# Nanobody variants against a PTS EIIB type-4 domain-containing protein

The target is a PTS EIIB type-4 domain-containing protein from the Terrabacteria group.

Target sequence: MSVKNLVFTRIDDRLIHGQVMTAWIHQFPECAHIMVVDDQVSRDPFMTKMFQLLLPEGTSIETLSVEDAAPKLKEGLPKQTILLVKFPLTIQRLVDAGVDIDFVNIGGMGMSAGRQRFYKNISASPAEREILKELVSKGIKVEIRIVPANNAVSVEGLLRK

Starting nanobody: EVQLVESGGGLVQPGGSLTLSCAASGSIFGIDDMAWYRQAPGKKRELVAEISEDGSTNYMDSVKGRFTISRDNAKNSVYLQMNSLRAEDTAVYYCAAFQRLSRGSTSWHWGQGTLVTVSS

Predicted structure:
């Protein structure tokens, strides 16, 4: 059973940045809320304020730990919401807590220590690849699509190679 | 920690040009995207231009063709060449840099800003 009013779930380790996030917000004209789930960001109100400065007028944002986000997502959301996380692990933790996520967009997983190239400019560590395999095995549709103008690339297809 | 220092702001007439510079120093390993944002009084802070480590660029529509972002990776510096300046370009301009570190640590760093005033 999918999460009520969850219209888009995205992994992007930059979170709110540039025109990329603005372009995705425009794909959901009824969406006026962003939920960021990250244990460290949720403890930093300065980060929330900086993100608010970057969002269009009328778009609200909240930053939550996994512990606080999971019950809200399981209850269903009162308005159309984009879920944004930095890492595949955060999605796994939500799913393990009983959140019924059925779709994940990968928009930003850049090269860093411990990651290896996965597809074009998306990189993943071995542990992250195993998490993506687990999400796919649970029937979650996982796609790479950096901007709306790109064609989506199935992660399930990439993992079979 | 990463420190970002902007320079090059000032007063300029409409149609004029100005070059902003920003140098990153400190714990600079893992810096990727660098960007210029601006904020006019009473307005939201908005992206002006960004440039990735590999040189890929992105511009807001209103500055495209007038502004050019560039970077010098050896100096960990980013530049904004602003041509054909207009009154609506008046703002505090902020340098920003995105850093990726091991174990998934990521952060945005911000400078204190440099004022650009376009006035006759």
């Amino acid at each position: 059973m999918s999460v009520k009013n969850l219209v888009f779930t995205r992994i992007d380790d930059r979170l709110i940045h540039g025109q990329v996030m603005t372009a995705w917000i425009h794909q959901f004209p009824e969406c006026a809320h962003i939920m960021v789930v990250d244990d460290q960001v949720s403890r930093d109100p300065f980060m929330t304020k900086m993100f608010q400065l970057l969002l269009p007028e009328g778009t609200s944002i909240e930053t939550l730990s996994v512990e606080d986000a999971a019950p809200k997502l399981k209850e269903g959301l009162p308005k159309q919401t984009i879920l944004l996380v930095k890492f595949p692990l955060t999605i796994q933790r939500l799913v393990d807590a009983g959140v019924d996520i059925d779709f994940v967009n990968i928009g930003g997983m850049g090269m860093s220590a411990g990651r290896q190239r996965f597809y074009k400019n998306i990189s993943a560590s071995p542990a992250e690849r195993e998490i993506l395999k687990e999400l796919v095995s649970k029937g979650i549709k996982v796609e790479i699509r950096i901007v709306p103008a790109n064609n989506a690339v199935s992660v399930e297809g990439l993992l079979r190679k | 920690e990463v420190q970002l220092v902007e320079s090059g702001g000032g007063l300029v007439q409409p149609g004029g040009s100005l070059t902003l510079s920003c140098a990153a120093s400190g714990s600079i390993f893992g810096i990727d995207d660098m960007a210029w944002y601006r904020q006019a009084p009473g307005k939201k802070r908005e992206l002006v231009a960004e440039i990735s480590e590999d040189g890929s660029t992105n511009y807001m529509d209103s500055v495209k063709g007038r502004f050019t972002i560039s970077r010098d990776n050896a100096k960990n510096s980013v530049y904004l060449q602003m041509n054909s300046l207009r009154a609506e370009d008046t703002a505090v301009y902020y340098c920003a840099a995105f850093q990726r570190l091991s174990r998934g640590s990521t952060s945005w760093h911000w400078g204190q800003g440099t004022l650009v005033t376009v006035s006759s």

The site combines target loops, including the charged D13, R14 and K86, with a helical, largely hydrophobic patch around M50 and L54. Numbering runs sequentially along each chain and follows no antibody scheme. All structures and outcomes here are model predictions, untested by experiment.

Each variant carries substitutions in the nanobody and is compared with the baseline, the best design so far.

## Variant 1

What does R103->S do in CDR3, where the arginine has no stable contact with the target?

Result: The modelled interface improves, and S103 joins the baseline. Serine makes no lasting contact either, so contacts do not explain the gain.

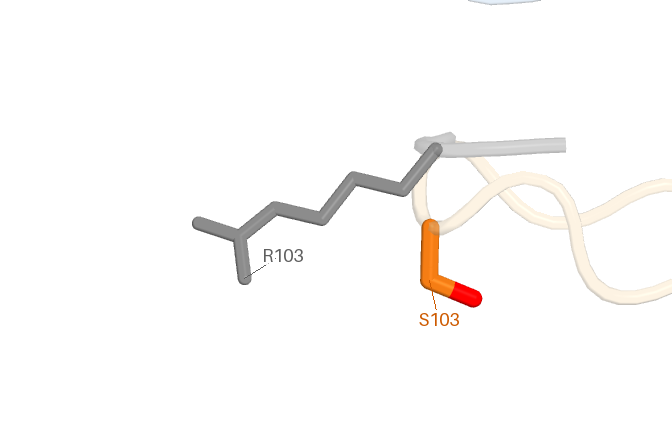
R103->S, with the old side chain gray and the new one orange; target residues, blue in close-ups, are too distant to appear here. Each close-up shows one of several predicted models, with close polar atoms joined by dashes; the description keeps to bonds found in a majority of the models.

## Variant 2

S52 in CDR2 has no regular partner on the target. What follows from S52->F?

Result: The modelled interaction gets much stronger, and F52 is kept. The ring only grazes target R14, which hardly accounts for so large an effect.

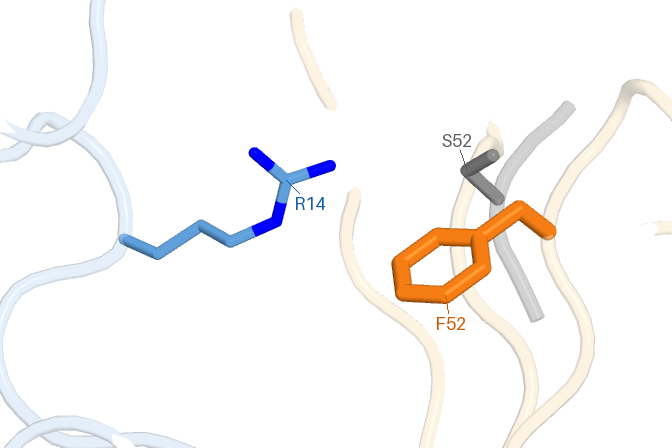
S52->F beside target R14.

## Variant 3

How does E53->D + G104->L fare, given that E53 in CDR2 makes no stable contact and G104 in CDR3 just brushes target F87?

Result: The pair is predicted to impair binding severely and is dropped. L104 rests against F87, and binder S103 and R45 gain contacts, but framework residues Y37 and L47 lose theirs with target G18. That loss may outweigh the gains, though neither substitution can be blamed individually.

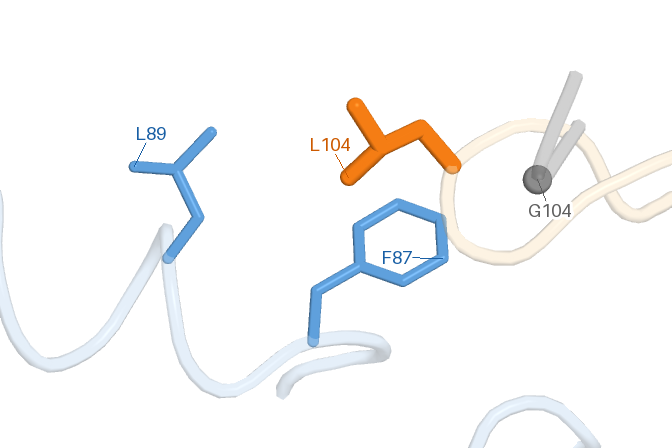
G104->L with target F87 and L89.

## Variant 4

F98 in CDR3 lies against target D13 and R14. What is the effect of F98->E?

Result: The modelled interface deteriorates sharply, so F98 stays. The nanobody can no longer be placed reliably on the target. Glutamate could in principle pair with R14, but it probably cannot replace the ring's broad packing surface.

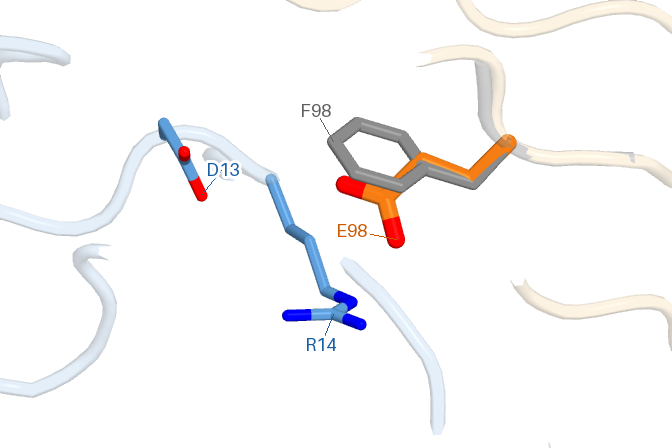
F98->E overlaid on the baseline pose, with target D13 and R14.

## Variant 5

What if F98->Q puts a neutral amide in place of the ring that meets target D13 and R14?

Result: This is expected to reduce affinity greatly, and the baseline stands. No dependable binding arrangement emerges. Since glutamine is uncharged, the trouble seems to go beyond repulsion from D13.

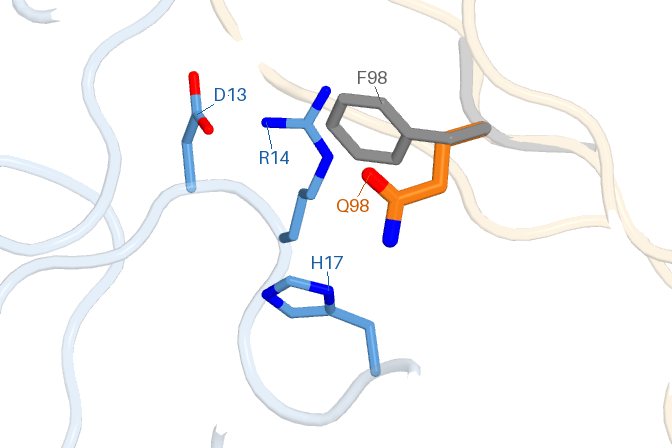
F98->Q superimposed on the baseline pose, near target D13, R14 and H17.

## Variant 6

In CDR3, T106 hydrogen-bonds to target K86 and the D13 backbone, while W108 bonds to the target's R14 backbone and leans on R14 and H17. What does T106->V + W108->D do?

Result: The modelled interaction gets far weaker, with no well-defined pose, and both substitutions are discarded. Valine lacks threonine's hydroxyl and aspartate lacks tryptophan's indole ring, so either could loosen the hold on this target loop.

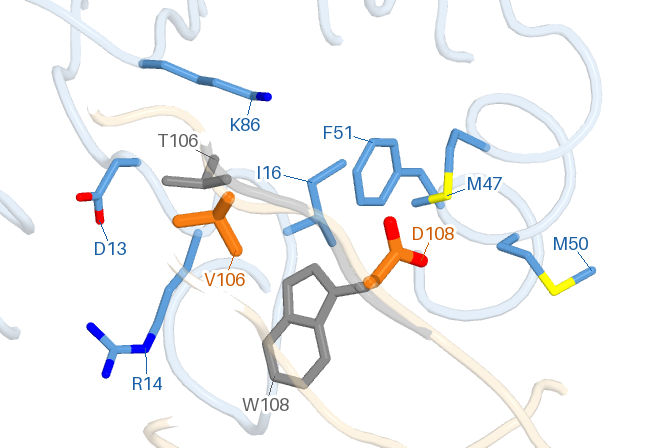
T106->V + W108->D laid over the baseline pose, with target residues including D13, R14 and K86.

## Variant 7

Binder F52 lightly touches target R14, and W108 engages both R14 and H17. How does F52->Y + W108->G compare?

Result: It is predicted to diminish binding greatly and is not kept. The nanobody's placement becomes uncertain. Stripping away the indole is a plausible cause, although the tyrosine may contribute.

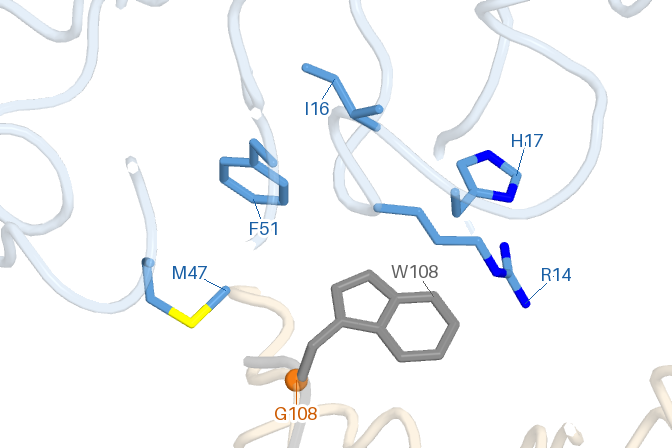
W108->G mapped onto the baseline pose, with target R14, I16, H17, M47 and F51.

## Variant 8

What happens when F98->I sets a branched hydrocarbon where phenylalanine contacts target D13 and R14?

Result: Predicted binding is heavily impaired, leaving the baseline unchanged. There is no trustworthy pose from which to read contacts, but hydrophobicity alone appears insufficient here.

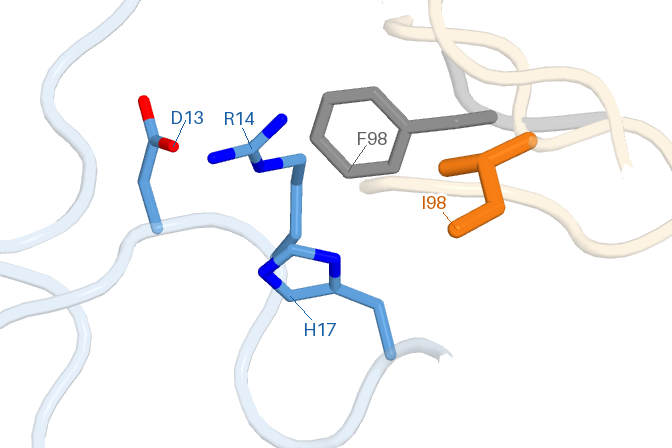
F98->I with target D13, R14 and H17.

## Variant 9

D32 in CDR1 forms a salt bridge with target R14, which binder F52 skims. What comes of D32->E + F52->Y?

Result: The modelled interface deteriorates, and the pair is set aside. E32 keeps the salt bridge, while Y52 has no persistent contact. The longer acid or the added hydroxyl may fit less well around R14, but their effects cannot be separated.

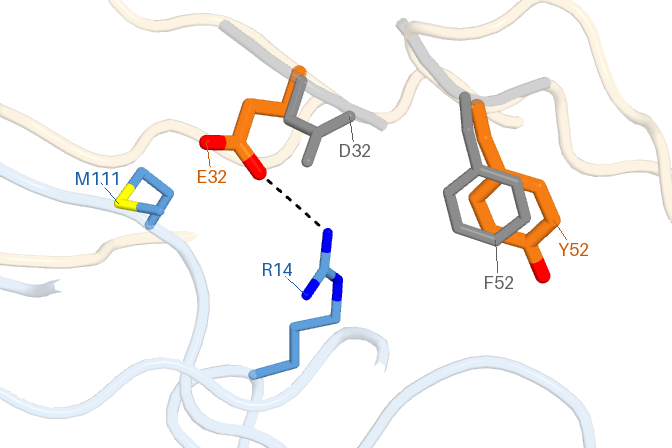
D32->E + F52->Y near target R14 and M111.

## Variant 10

How does F98->R fare, exchanging the ring against target D13 and R14 for a long, positive side chain?

Result: A large reduction in affinity is expected, and F98 remains. No reliable complex is predicted. Any attraction to D13 presumably fails to offset the lost ring, and R14 could repel the new charge.

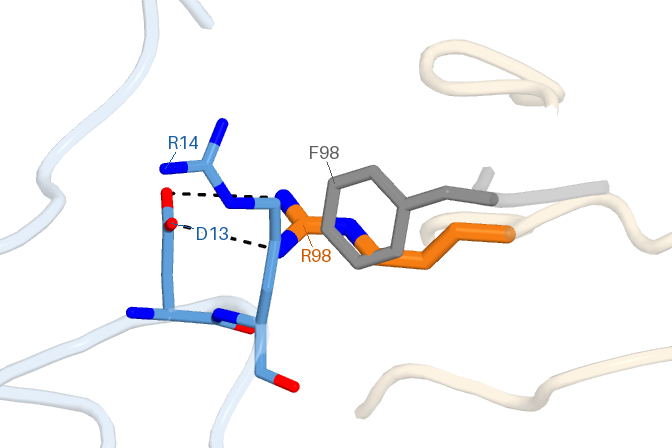
F98->R alongside target D13 and R14.

## Variant 11

Binder G104 brushes target F87, while W108 supplies packing and a hydrogen bond at target R14. What does G104->E + W108->E change?

Result: The modelled interaction becomes much weaker, so neither is retained. E104 only grazes target F87 and L89, and E108 makes glancing contact with I16 and M47. Tryptophan's interactions with R14 and H17 vanish, as does binder D32's salt bridge. A looser grip on R14 is a likely reason, and both new charges also sit beside nonpolar residues.

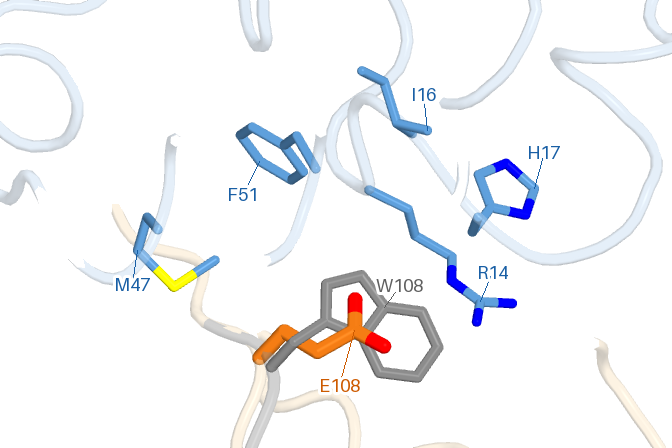
W108->E among target R14, I16, H17, M47 and F51.

## Variant 12

Leucine often stands in for phenylalanine in proteins. What does F98->L do at the contact with target D13 and R14?

Result: The substitution is predicted to diminish binding steeply and is rejected. The binding pose is again unresolved. Together with isoleucine, this suggests that the position needs a flat aromatic face.

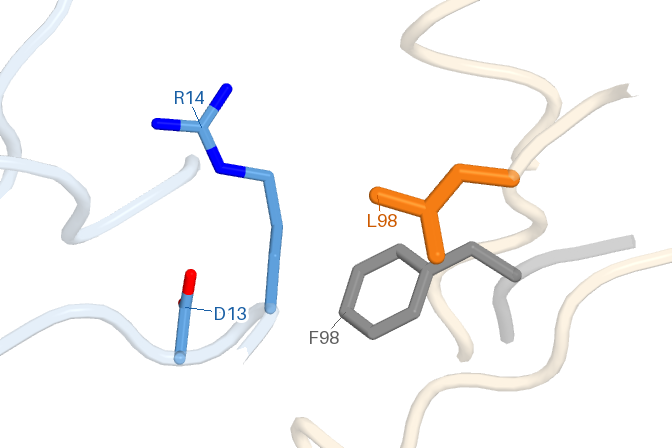
F98->L next to target D13 and R14.

## Variant 13

R100 in CDR3 forms a salt bridge with target D13 and touches G110 and S112, but lies near the positive R14 and R115. Binder F98 rests on D13 and R14. What about F98->T + R100->K?

Result: The modelled interface deteriorates badly, without a credible pose, and the baseline holds. Losing F98 could explain this alone, so little can be inferred about lysine.

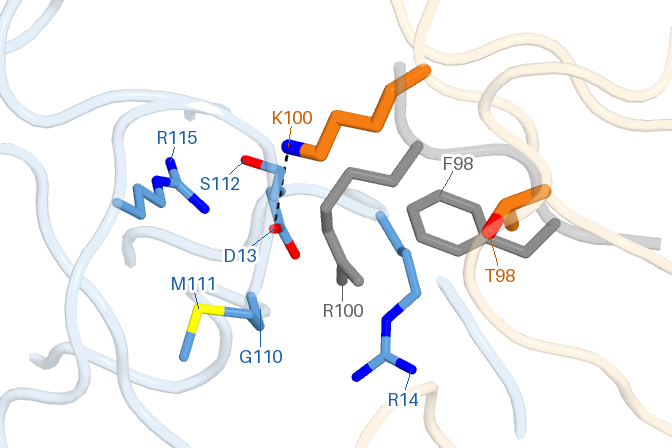
F98->T + R100->K with target residues including D13, R14, S112 and R115.

## Variant 14

D33 in CDR1 presses against target R14 and forms a salt bridge with it. What is the outcome of D33->A?

Result: It is expected to reduce affinity substantially, so D33 stays. Alanine has no stable contact, and the nanobody shifts. Binder D32 loses its own bridge to R14, and framework K44 loses its hydrogen bond to the target's Q52 backbone. D33 thus appears to help position the whole nanobody.

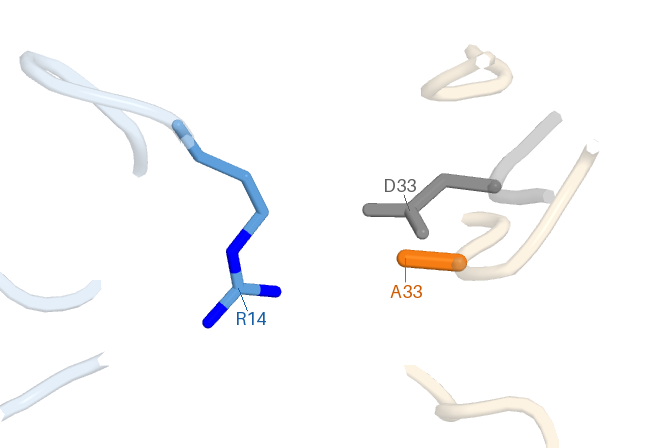
D33->A facing target R14.

## Variant 15

Binder D32 pairs with target R14, while T106 nestles against D13 and hydrogen-bonds to its backbone and to K86. How does D32->S + T106->S perform?

Result: The modelled interaction gets weaker, and the pair is not carried forward. S32 loses the salt bridge, and S106 keeps the K86 bonds but lets go of D13. Either loss could be responsible, and new contacts from binder S103 to target S112 and R115 apparently do not compensate.

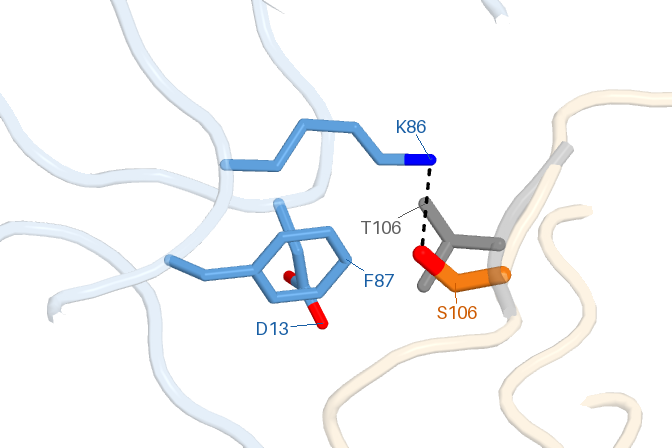
T106->S with target D13, K86 and F87.

## Variant 16

I28 in CDR1 has no lasting target contact, and binder G104 only skims target F87. What does I28->T + G104->L bring?

Result: The pair is predicted to boost binding and enters the baseline. T28 makes no stable contact, but L104 packs against target F87 and L89. Binder S103 now hydrogen-bonds through its backbone to target S112 and R115 and rests against R115.

Covering the hydrophobic patch may help. However, G104->L also appears in variant 3 with the opposite outcome, so the accompanying substitution seems to matter, and leucine cannot take sole credit.

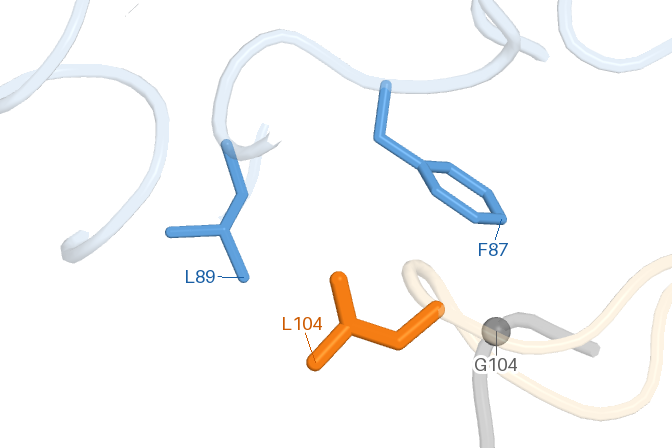
G104->L beside target F87 and L89.

## Which design ranks best overall?

Variant 16 does, carrying I28->T + S52->F + R103->S + G104->L. It is predicted to bind far better than the starting nanobody, and its interface is modelled with confidence.

Final sequence: EVQLVESGGGLVQPGGSLTLSCAASGSTFGIDDMAWYRQAPGKKRELVAEIFEDGSTNYMDSVKGRFTISRDNAKNSVYLQMNSLRAEDTAVYYCAAFQRLSSLSTSWHWGQGTLVTVSS

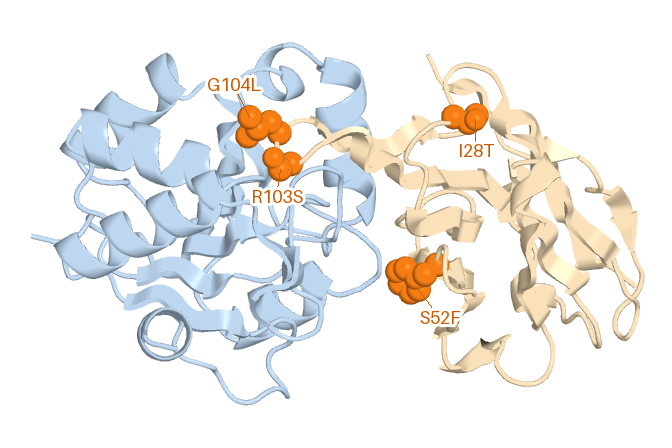
The final complex, with the target pale blue, the nanobody pale orange and side chains that differ from the start as orange spheres.

## What does this target want from a binder?

The predictions favor a binder that surrounds target D13 and R14. Acidic side chains at binder positions 32 and 33 pair with R14, R100 pairs with D13, and the F98 ring lies against both. T106 and W108 combine packing with hydrogen bonds to that loop's backbone. The evidence is firmest for F98 and D33, which are each replaced alone.

Around this core, the favored design has phenylalanine at 52 and serine at 103, each beneficial alone for unclear reasons, and leucine at 104 against target F87 and L89. Framework residues Y37, K44, R45 and W110 cover the target's helical patch, though no variant tests them.

The predictions argue against replacing F98 with aliphatic, polar or charged residues, and against removing the acid at 33. With less certainty, because the substitutions come in pairs, they also disfavor glycine or an acid at 108, tyrosine at 52, and changes to D32 or T106.